Student: The target is a biotin/lipoyl attachment domain-containing protein from Actinomycetes.

Target sequence: MTEIDVVVPRWGLTMDDATFVGWLVQVGDTVGEGEALAEVETDKTTADLPSPAAGVVTATLVAAGDEVVPGQVVGRIAAGPAAPAT

Starting minibinder sequence: SRRKFIALLREVVEKHKRPGAPPDVKILIAASNEIRQMYDAGEIPDVPESLMREVDEIYREFKRRRAEGEELNEPAFARRIIETNEKVLRILEQ

The two are predicted to dock like this:
């Protein structure tokens, strides 16, 4: 099991911050690579925050309404071989 | 915080209740998921469990619709989410 950081991508050359709109998934959900995990609002548009990997959401570290910046870790995905069901 | 969340929830509910507002189920679900997270964190203990069950049912329906490729912005579903989110909002504003 490998934990992968979910980071805010840079949606433009000059974007400094964005508003975190909210999560579209919950801790414990299985997600696919590229699946929209959250919505983020920039000054130009609302963008989907994609999952960096297939796996299970293990953490959601920011709340709706928080300001976020490119490169900020906002969550975590447990990726790789599936953990035993327990 | 609770106060910041109440303000955000109010904005979402009021924006979607405006006449002619297009449904935006992703934004509505984002608010509902924040309700669940705030409840789990003990920040909104005044919301009854029966209403939290409604929040959970909405999320399960959203997941099913997304997995099956259904149109997410279906107006009746959006209205259901708005109504549930508004019920939570009214409790928090008491």
């Amino acid at each position: 099991m490998t934990e992968i950081d979910v980071v805010v991508p840079r949606w433009g050359l000059t974007m400094d911050d964005a508003t975190f709109v909210g999560w579209l998934v919950q801790v414990g959900d299985t997600v696919g690579e590229g699946e929209a995990l959250a919505e983020v609002e920039t000054d130009k548009t609302t963008a989907d925050l994609p999952s960096p990997a297939a796996g299970v959401v293990t953490a959601t570290l920011v709340a709706a309404g928080d300001e976020v910046v490119p490169g900020q870790v906002v969550g975590r995905i447990a990726a790789g071989p599936a953990a035993p069901a327990t | 915080s609770r106060r910041k969340f109440i303000a955000l929830l109010r904005e979402v509910v009021e924006k979607h209740k405006r006449p002619g507002a297009p449904p935006d189920v992703k934004i509505l679900i984002a608010a509902s998921n924040e309700i669940r997270q705030m409840y789990d964190a003990g920040e909104i203990p005044d919301v009854p469990e029966s209403l939290m069950r409604e929040v959970d049912e909405i999320y399960r329906e959203f997941k099913r619709r997304r997995a099956e490729g259904e149109e997410l912005n279906e107006p009746a579903f959006a209205r259901r989410i708005i109504e549930t989110n508004e019920k939570v909002l009214r409790i928090l504003e008491q």

Every structure here, and every gain, loss or lack of change, is computed rather than measured.

How does a mutant with p.Leu8Asp, p.Lys26Tyr, p.Ile27Val and p.Glu34Ile fare?

Tutor: It is expected to hurt badly, leaving no reliable pose. In the parent sequence, Leu8 on helix 1 touches target Ala64. On helix 2, Lys26 forms a salt bridge with target Asp48, Ile27 grazes target Val21, and Glu34 hydrogen-bonds to the Ala64 backbone. Tyrosine and isoleucine cannot reproduce those polar links, which may explain the loss.

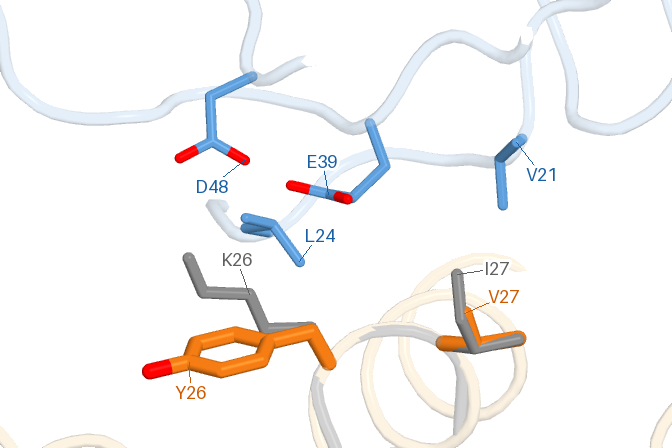
p.Lys26Tyr and p.Ile27Val are overlaid on the parent's pose near target Val21, Leu24, Glu39 and Asp48, with old side chains gray, new ones orange and target residues blue. Only one of the repeated predictions is pictured each time, with dashes for its possible hydrogen bonds; the text goes by what most predictions agree on, which may be fewer bonds.

Student: What about p.Lys4Gln, p.Leu8His, p.Lys26Glu and p.Glu34Asn?

Tutor: The predicted effect is negative. Glu26 still lies against target Leu24 and Glu39, but puts a negative charge beside Glu39 and Asp48, where repulsion is likely. On helix 1, Gln4 loses lysine's hydrogen bond to the target Gly65 backbone, while His8 still meets Ala64. The shorter Asn34 hardly reaches target Ala63 and Ala64.

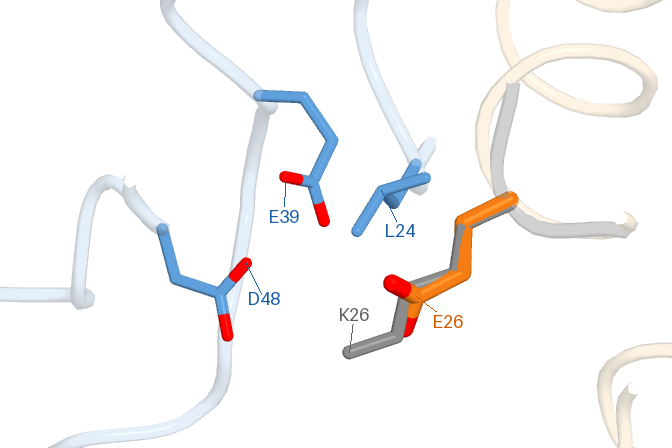
p.Lys26Glu is shown with target Leu24, Glu39 and Asp48.

Student: And p.Asn33Phe with p.Lys63Tyr?

Tutor: The predicted effect is strongly negative, and the binder's placement becomes uncertain. Asn33, on helix 2, hydrogen-bonds to target Gln26 and the Trp23 backbone; Lys63, on helix 3, pairs with target Asp29. Phenylalanine may be too bulky here, and tyrosine has no charge to offer Asp29.

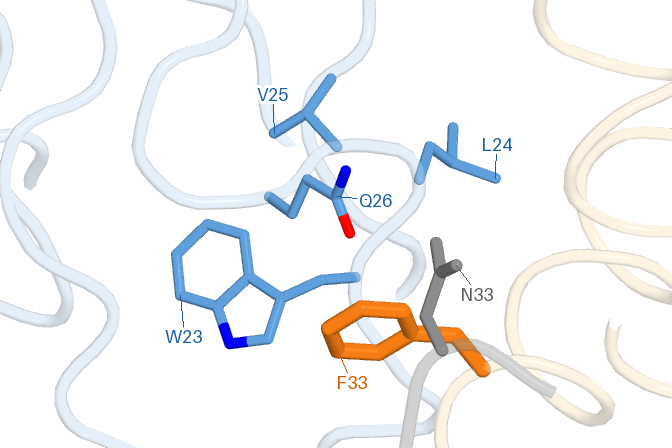
p.Asn33Phe appears beside target Trp23, Leu24, Val25 and Gln26.

Student: Suppose p.Lys26Glu comes with p.Asn33His?

Tutor: That is expected to hurt greatly, with no dependable pose. The binder gives up its salt bridge to target Asp48 and puts a ring where Asn33 meets target Trp23. Charge reversal without the ring retained a pose earlier, so histidine may add crowding, though the other swaps differ too.

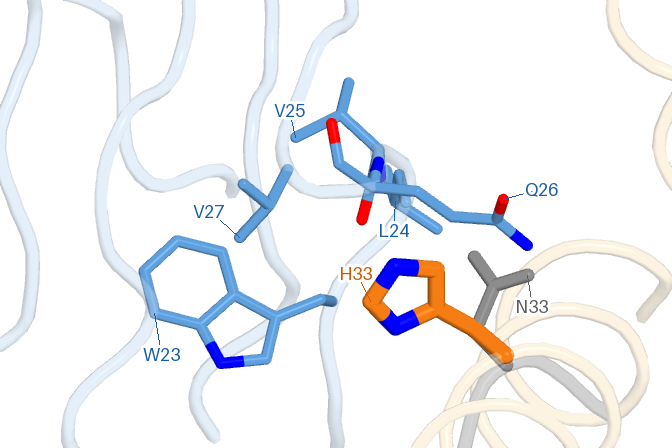
p.Asn33His is overlaid on the parent's pose beside target residues Trp23 through Val27.

Student: What do p.Ile27Leu, p.Gln37Ile, p.Tyr59Gln and p.Arg66His do?

Tutor: Their predicted effect is very negative, and no convincing complex forms. On helix 3, Tyr59 lies against target Val25, Gln26 and Asp29, hydrogen-bonding to Asp29 and the Gln26 backbone, while Arg66 pairs with target Glu35. Glutamine lacks the ring, and histidine is shorter than arginine and mostly neutral. Those changes seem costlier than replacing Ile27 and Gln37 on helix 2, which only skim target Val21 and Thr60.

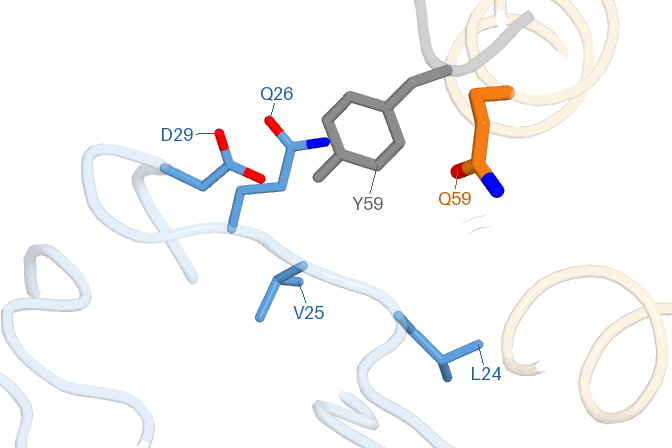
p.Tyr59Gln is drawn with target Leu24, Val25, Gln26 and Asp29.

Student: How about p.Ala21Val and p.Asn33Val?

Tutor: This mutant is expected to help, and becomes the parent sequence. Val33 trades asparagine's hydrogen bonds for close contact with target Trp23 and Leu24, suggesting that a compact nonpolar side chain suits this spot. Binder position 21, in a loop, has no lasting target contact before or after. Val33 is the likelier contributor, but neither swap is isolated.

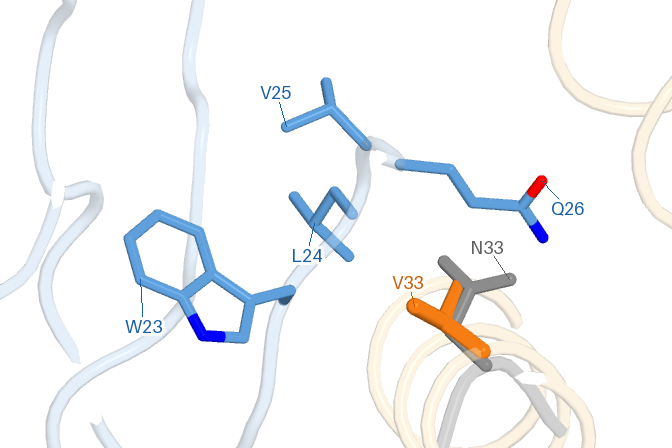
p.Asn33Val is shown beside target Trp23, Leu24, Val25 and Gln26.

Student: What happens with p.Ile27Val and p.Ala30Ser?

Tutor: They are expected to hurt. Val27 actually makes fuller contact with target Val21, and Ser30, on helix 2, rests against target Gly22 as alanine did. The contacts don't explain the decline, though serine may favor the helix less.

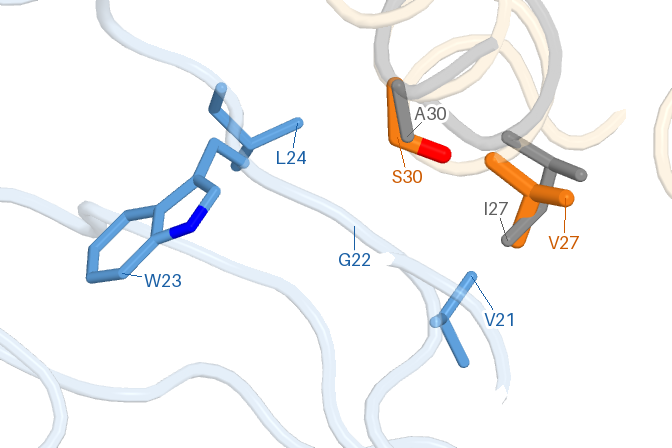
p.Ala30Ser and p.Ile27Val appear with target Val21, Gly22, Trp23 and Leu24.

Student: And p.Glu34Gln, p.Gln37Lys, p.Tyr59Ser and p.Arg66Leu?

Tutor: A large negative effect is predicted, with no trustworthy pose. In the current parent, Glu34 touches target Ala64, Gln37 hydrogen-bonds to target Thr60, and Arg66 engages both target Glu35 and the Ala36 backbone. Leucine can form neither of arginine's bonds, and serine is probably too short to replace Tyr59. No single swap can be blamed.

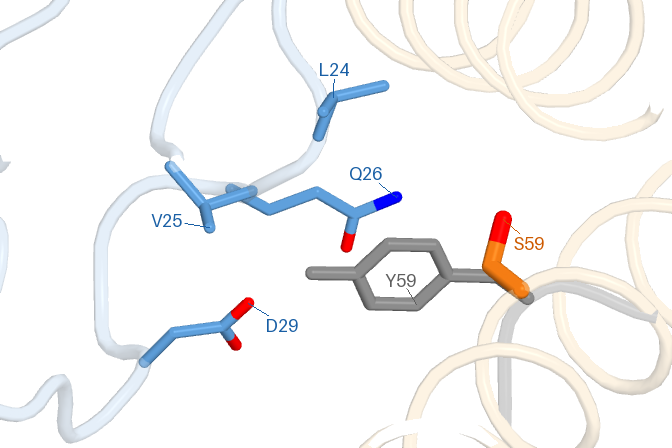
p.Tyr59Ser is overlaid on the parent's pose near target Leu24, Val25, Gln26 and Asp29.

Student: What about p.Lys26Met with p.Gln37Met?

Tutor: The pair is expected to hurt severely, leaving the docking unresolved. Methionine could mimic the hydrocarbon stretch of Lys26 against target Leu24, but not its salt bridge to Asp48. It is also a poor substitute for Gln37's hydrogen bond to target Thr60. Similar length seems insufficient without the polar tips.

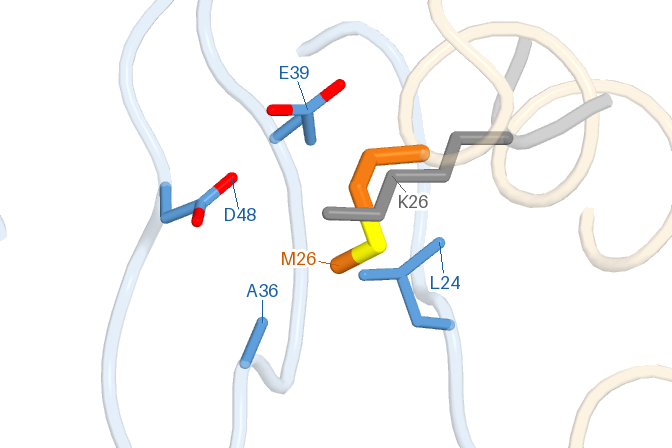
p.Lys26Met is drawn with target Leu24, Ala36, Glu39 and Asp48.

Student: How do p.Leu8Val and p.Tyr59Ile fare?

Tutor: The predicted effect is negative. Val8 still touches target Ala64, but Ile59 merely brushes target Gln26 and loses tyrosine's hydrogen bonds. Binder Ile27, Ala30 and Lys63 gain contacts with target Thr46, Val21 and Gln26, respectively, apparently without compensating.

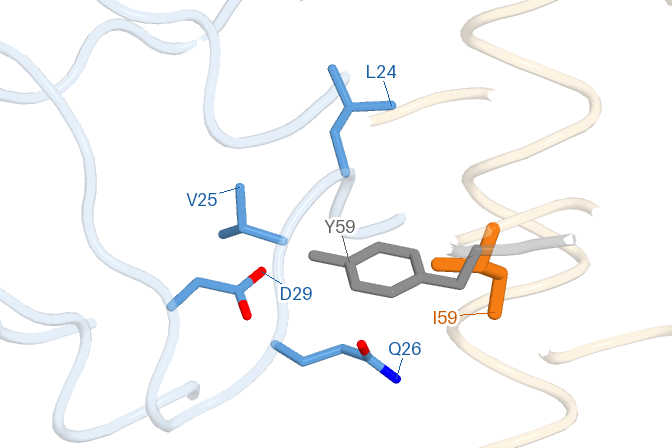
p.Tyr59Ile is shown with target Leu24, Val25, Gln26 and Asp29.

Student: And p.Lys4Glu with p.Leu8Phe?

Tutor: These are expected to hurt. In this parent, Lys4 hydrogen-bonds to the target Gly65 backbone and pairs with target Asp66. Glu4 loses both links, as one might expect of an acid facing an acidic loop. Phe8 keeps leucine's contact with target Ala64, so the lysine seems the greater loss.

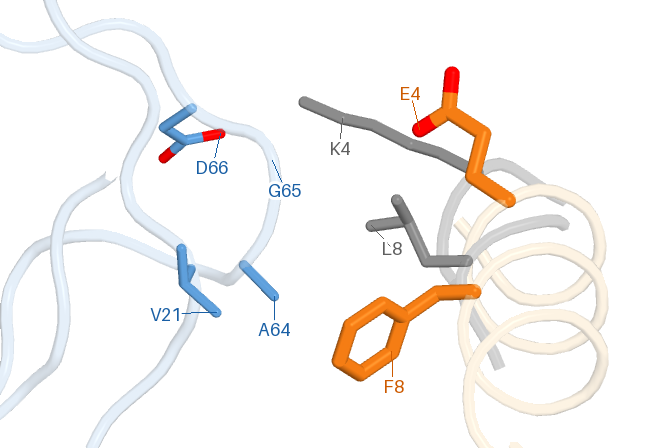
p.Leu8Phe and p.Lys4Glu appear with target Val21, Ala64, Gly65 and Asp66.

Student: What comes of p.Glu34Gln and p.Ile44Leu?

Tutor: The predicted effect is positive, so both enter the parent sequence. Gln34 keeps the contact with target Ala64 and adds a backbone hydrogen bond that Glu34 lacked in the preceding parent. The amide can donate a hydrogen bond and removes a negative charge facing an acidic target, which may help. Binder position 44 is a loop residue with no stable target contact either way, yet may share the credit. The earlier mutant carrying Gln34 probably suffered from its other swaps.

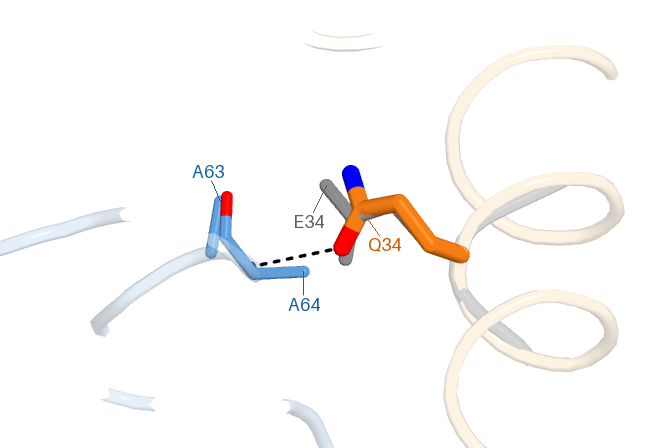
p.Glu34Gln is drawn beside target Ala63 and Ala64.

Student: What about p.Leu8Lys, p.Arg36Lys, p.Tyr59Phe and p.Arg66Lys?

Tutor: They are expected to hurt substantially. Phe59 still touches target Gln26 but, lacking the hydroxyl, loses tyrosine's hydrogen bonds, along with the Val25 contact. Lys66 keeps the salt bridge to target Glu35 but misses the Ala36 backbone. Lys8 leaves target Ala64, and position 36 on helix 2 still only grazes Gln26. Elsewhere, binder Ile29 meets target Leu24, while Lys4 loses Asp66. Even similar side chains can drop specific bonds.

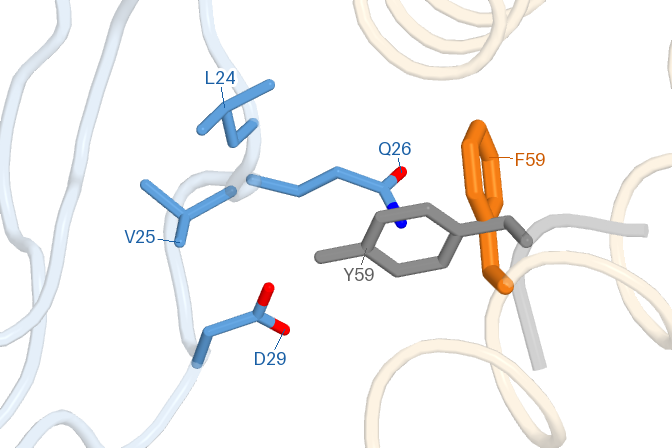
p.Tyr59Phe appears with target Leu24, Val25, Gln26 and Asp29.

Student: And p.Lys4Arg, p.Lys26Gly, p.Gln34Leu and p.Arg36Glu?

Tutor: The predicted effect is sharply negative, with no credible pose. Arg4 preserves the charge near target Asp66, but Gly26 has no side chain to reach target Asp48, and Leu34 cannot make glutamine's bond to Ala64. Glu36 also adds an acid near target Gln26. Several of these could contribute.

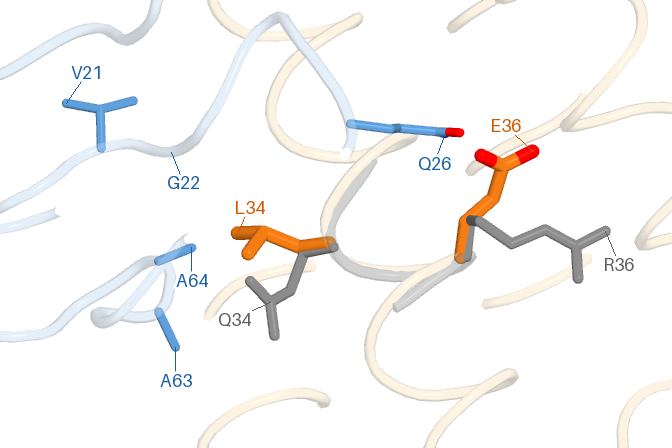
p.Gln34Leu and p.Arg36Glu are overlaid on the parent's pose near target Val21, Gly22, Gln26, Ala63 and Ala64.

Student: How do p.Asp24Lys, p.Ala31Tyr, p.Ser50Asp and p.Asn73Asp fare?

Tutor: They are expected to help, and all four join the parent sequence. Tyr31, on helix 2, lightly touches target Val21, where alanine had no regular contact. Binder positions 24 and 73, in loops, and 50, on helix 3, make no persistent target contact before or after. Lys4 even loses its salt bridge to target Asp66, and Leu8 loosens from Ala64. The contacts leave this gain unexplained.

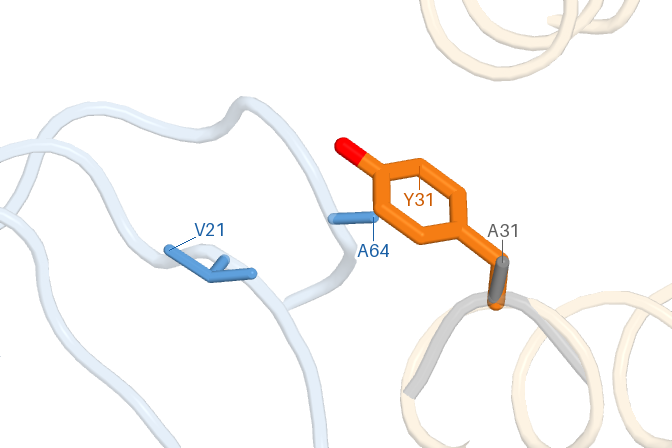
p.Ala31Tyr is shown with target Val21 and Ala64.

Student: What about p.Lys26Glu with p.Arg66Phe?

Tutor: This mutant is expected to hurt heavily, and its placement is unreliable. It removes the positive partners of target Asp48 and Glu35, plus arginine's bond to the Ala36 backbone. Glutamate probably also repels the acidic patch that Lys26 complements.

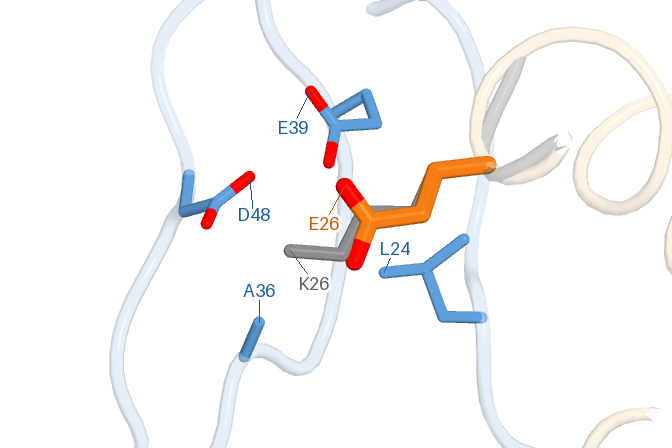
p.Lys26Glu is drawn with target Leu24, Ala36, Glu39 and Asp48.

Student: And p.Leu8Val with p.Tyr59His?

Tutor: The predicted effect is strongly negative. Tyr59 here hydrogen-bonds to target Asp29 and the backbones of Leu24 and Gln26, whereas His59 only brushes Gln26, plausibly because it is shorter. Val8 gives up an already faint contact with target Ala64 and Gly65.

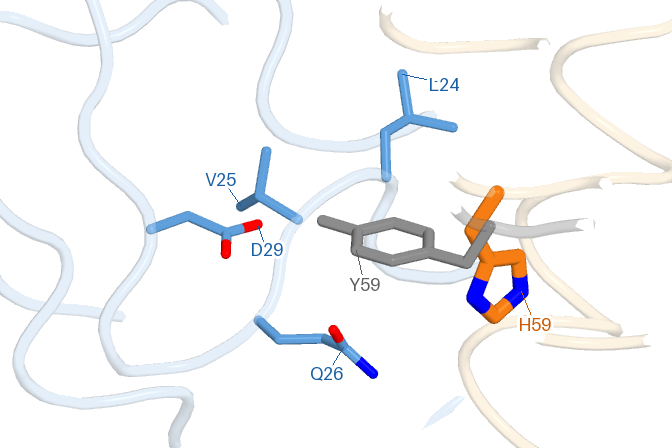
p.Tyr59His appears beside target Leu24, Val25, Gln26 and Asp29.

Student: Which design comes out best overall?

Tutor: The one carrying p.Ala21Val, p.Asp24Lys, p.Ala31Tyr, p.Asn33Val, p.Glu34Gln, p.Ile44Leu, p.Ser50Asp and p.Asn73Asp. It is predicted to be far better than the start, with a confidently modelled interface.

Final sequence: SRRKFIALLREVVEKHKRPGVPPKVKILIAYSVQIRQMYDAGELPDVPEDLMREVDEIYREFKRRRAEGEELDEPAFARRIIETNEKVLRILEQ

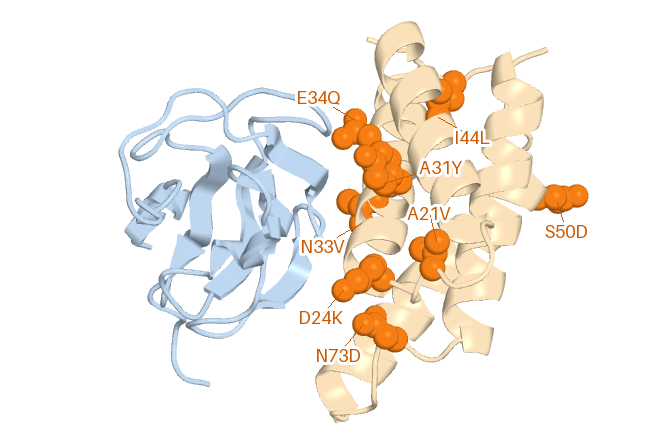
The final complex shows the target in pale blue, the binder in pale orange and side chains differing from the start as orange spheres.

Student: So what does this target want from a binder?

Tutor: The predictions favor positive side chains facing its acids: binder Lys26 at Asp48, Lys63 at Asp29, and Arg66 at Glu35, where arginine also reaches the Ala36 backbone. They favor Tyr59, with its ring against target Gln26 and hydrogen bonds to Asp29 and the nearby backbone.

Between these, compact nonpolar residues appear to fit: Ala30 against target Val21 and Gly22, and Val33 against Trp23 and Leu24, with binder Phe62 also covering Leu24. Binder Lys4 and Gln34 supply hydrogen bonds to the target backbone at Gly65 and Ala64.

The predictions argue against acids at binder positions 4 and 26, rings at 33, nonpolar residues at 34, and replacing Lys26, Tyr59 or Arg66. Every mutant combines swaps, so each of these preferences remains an inference.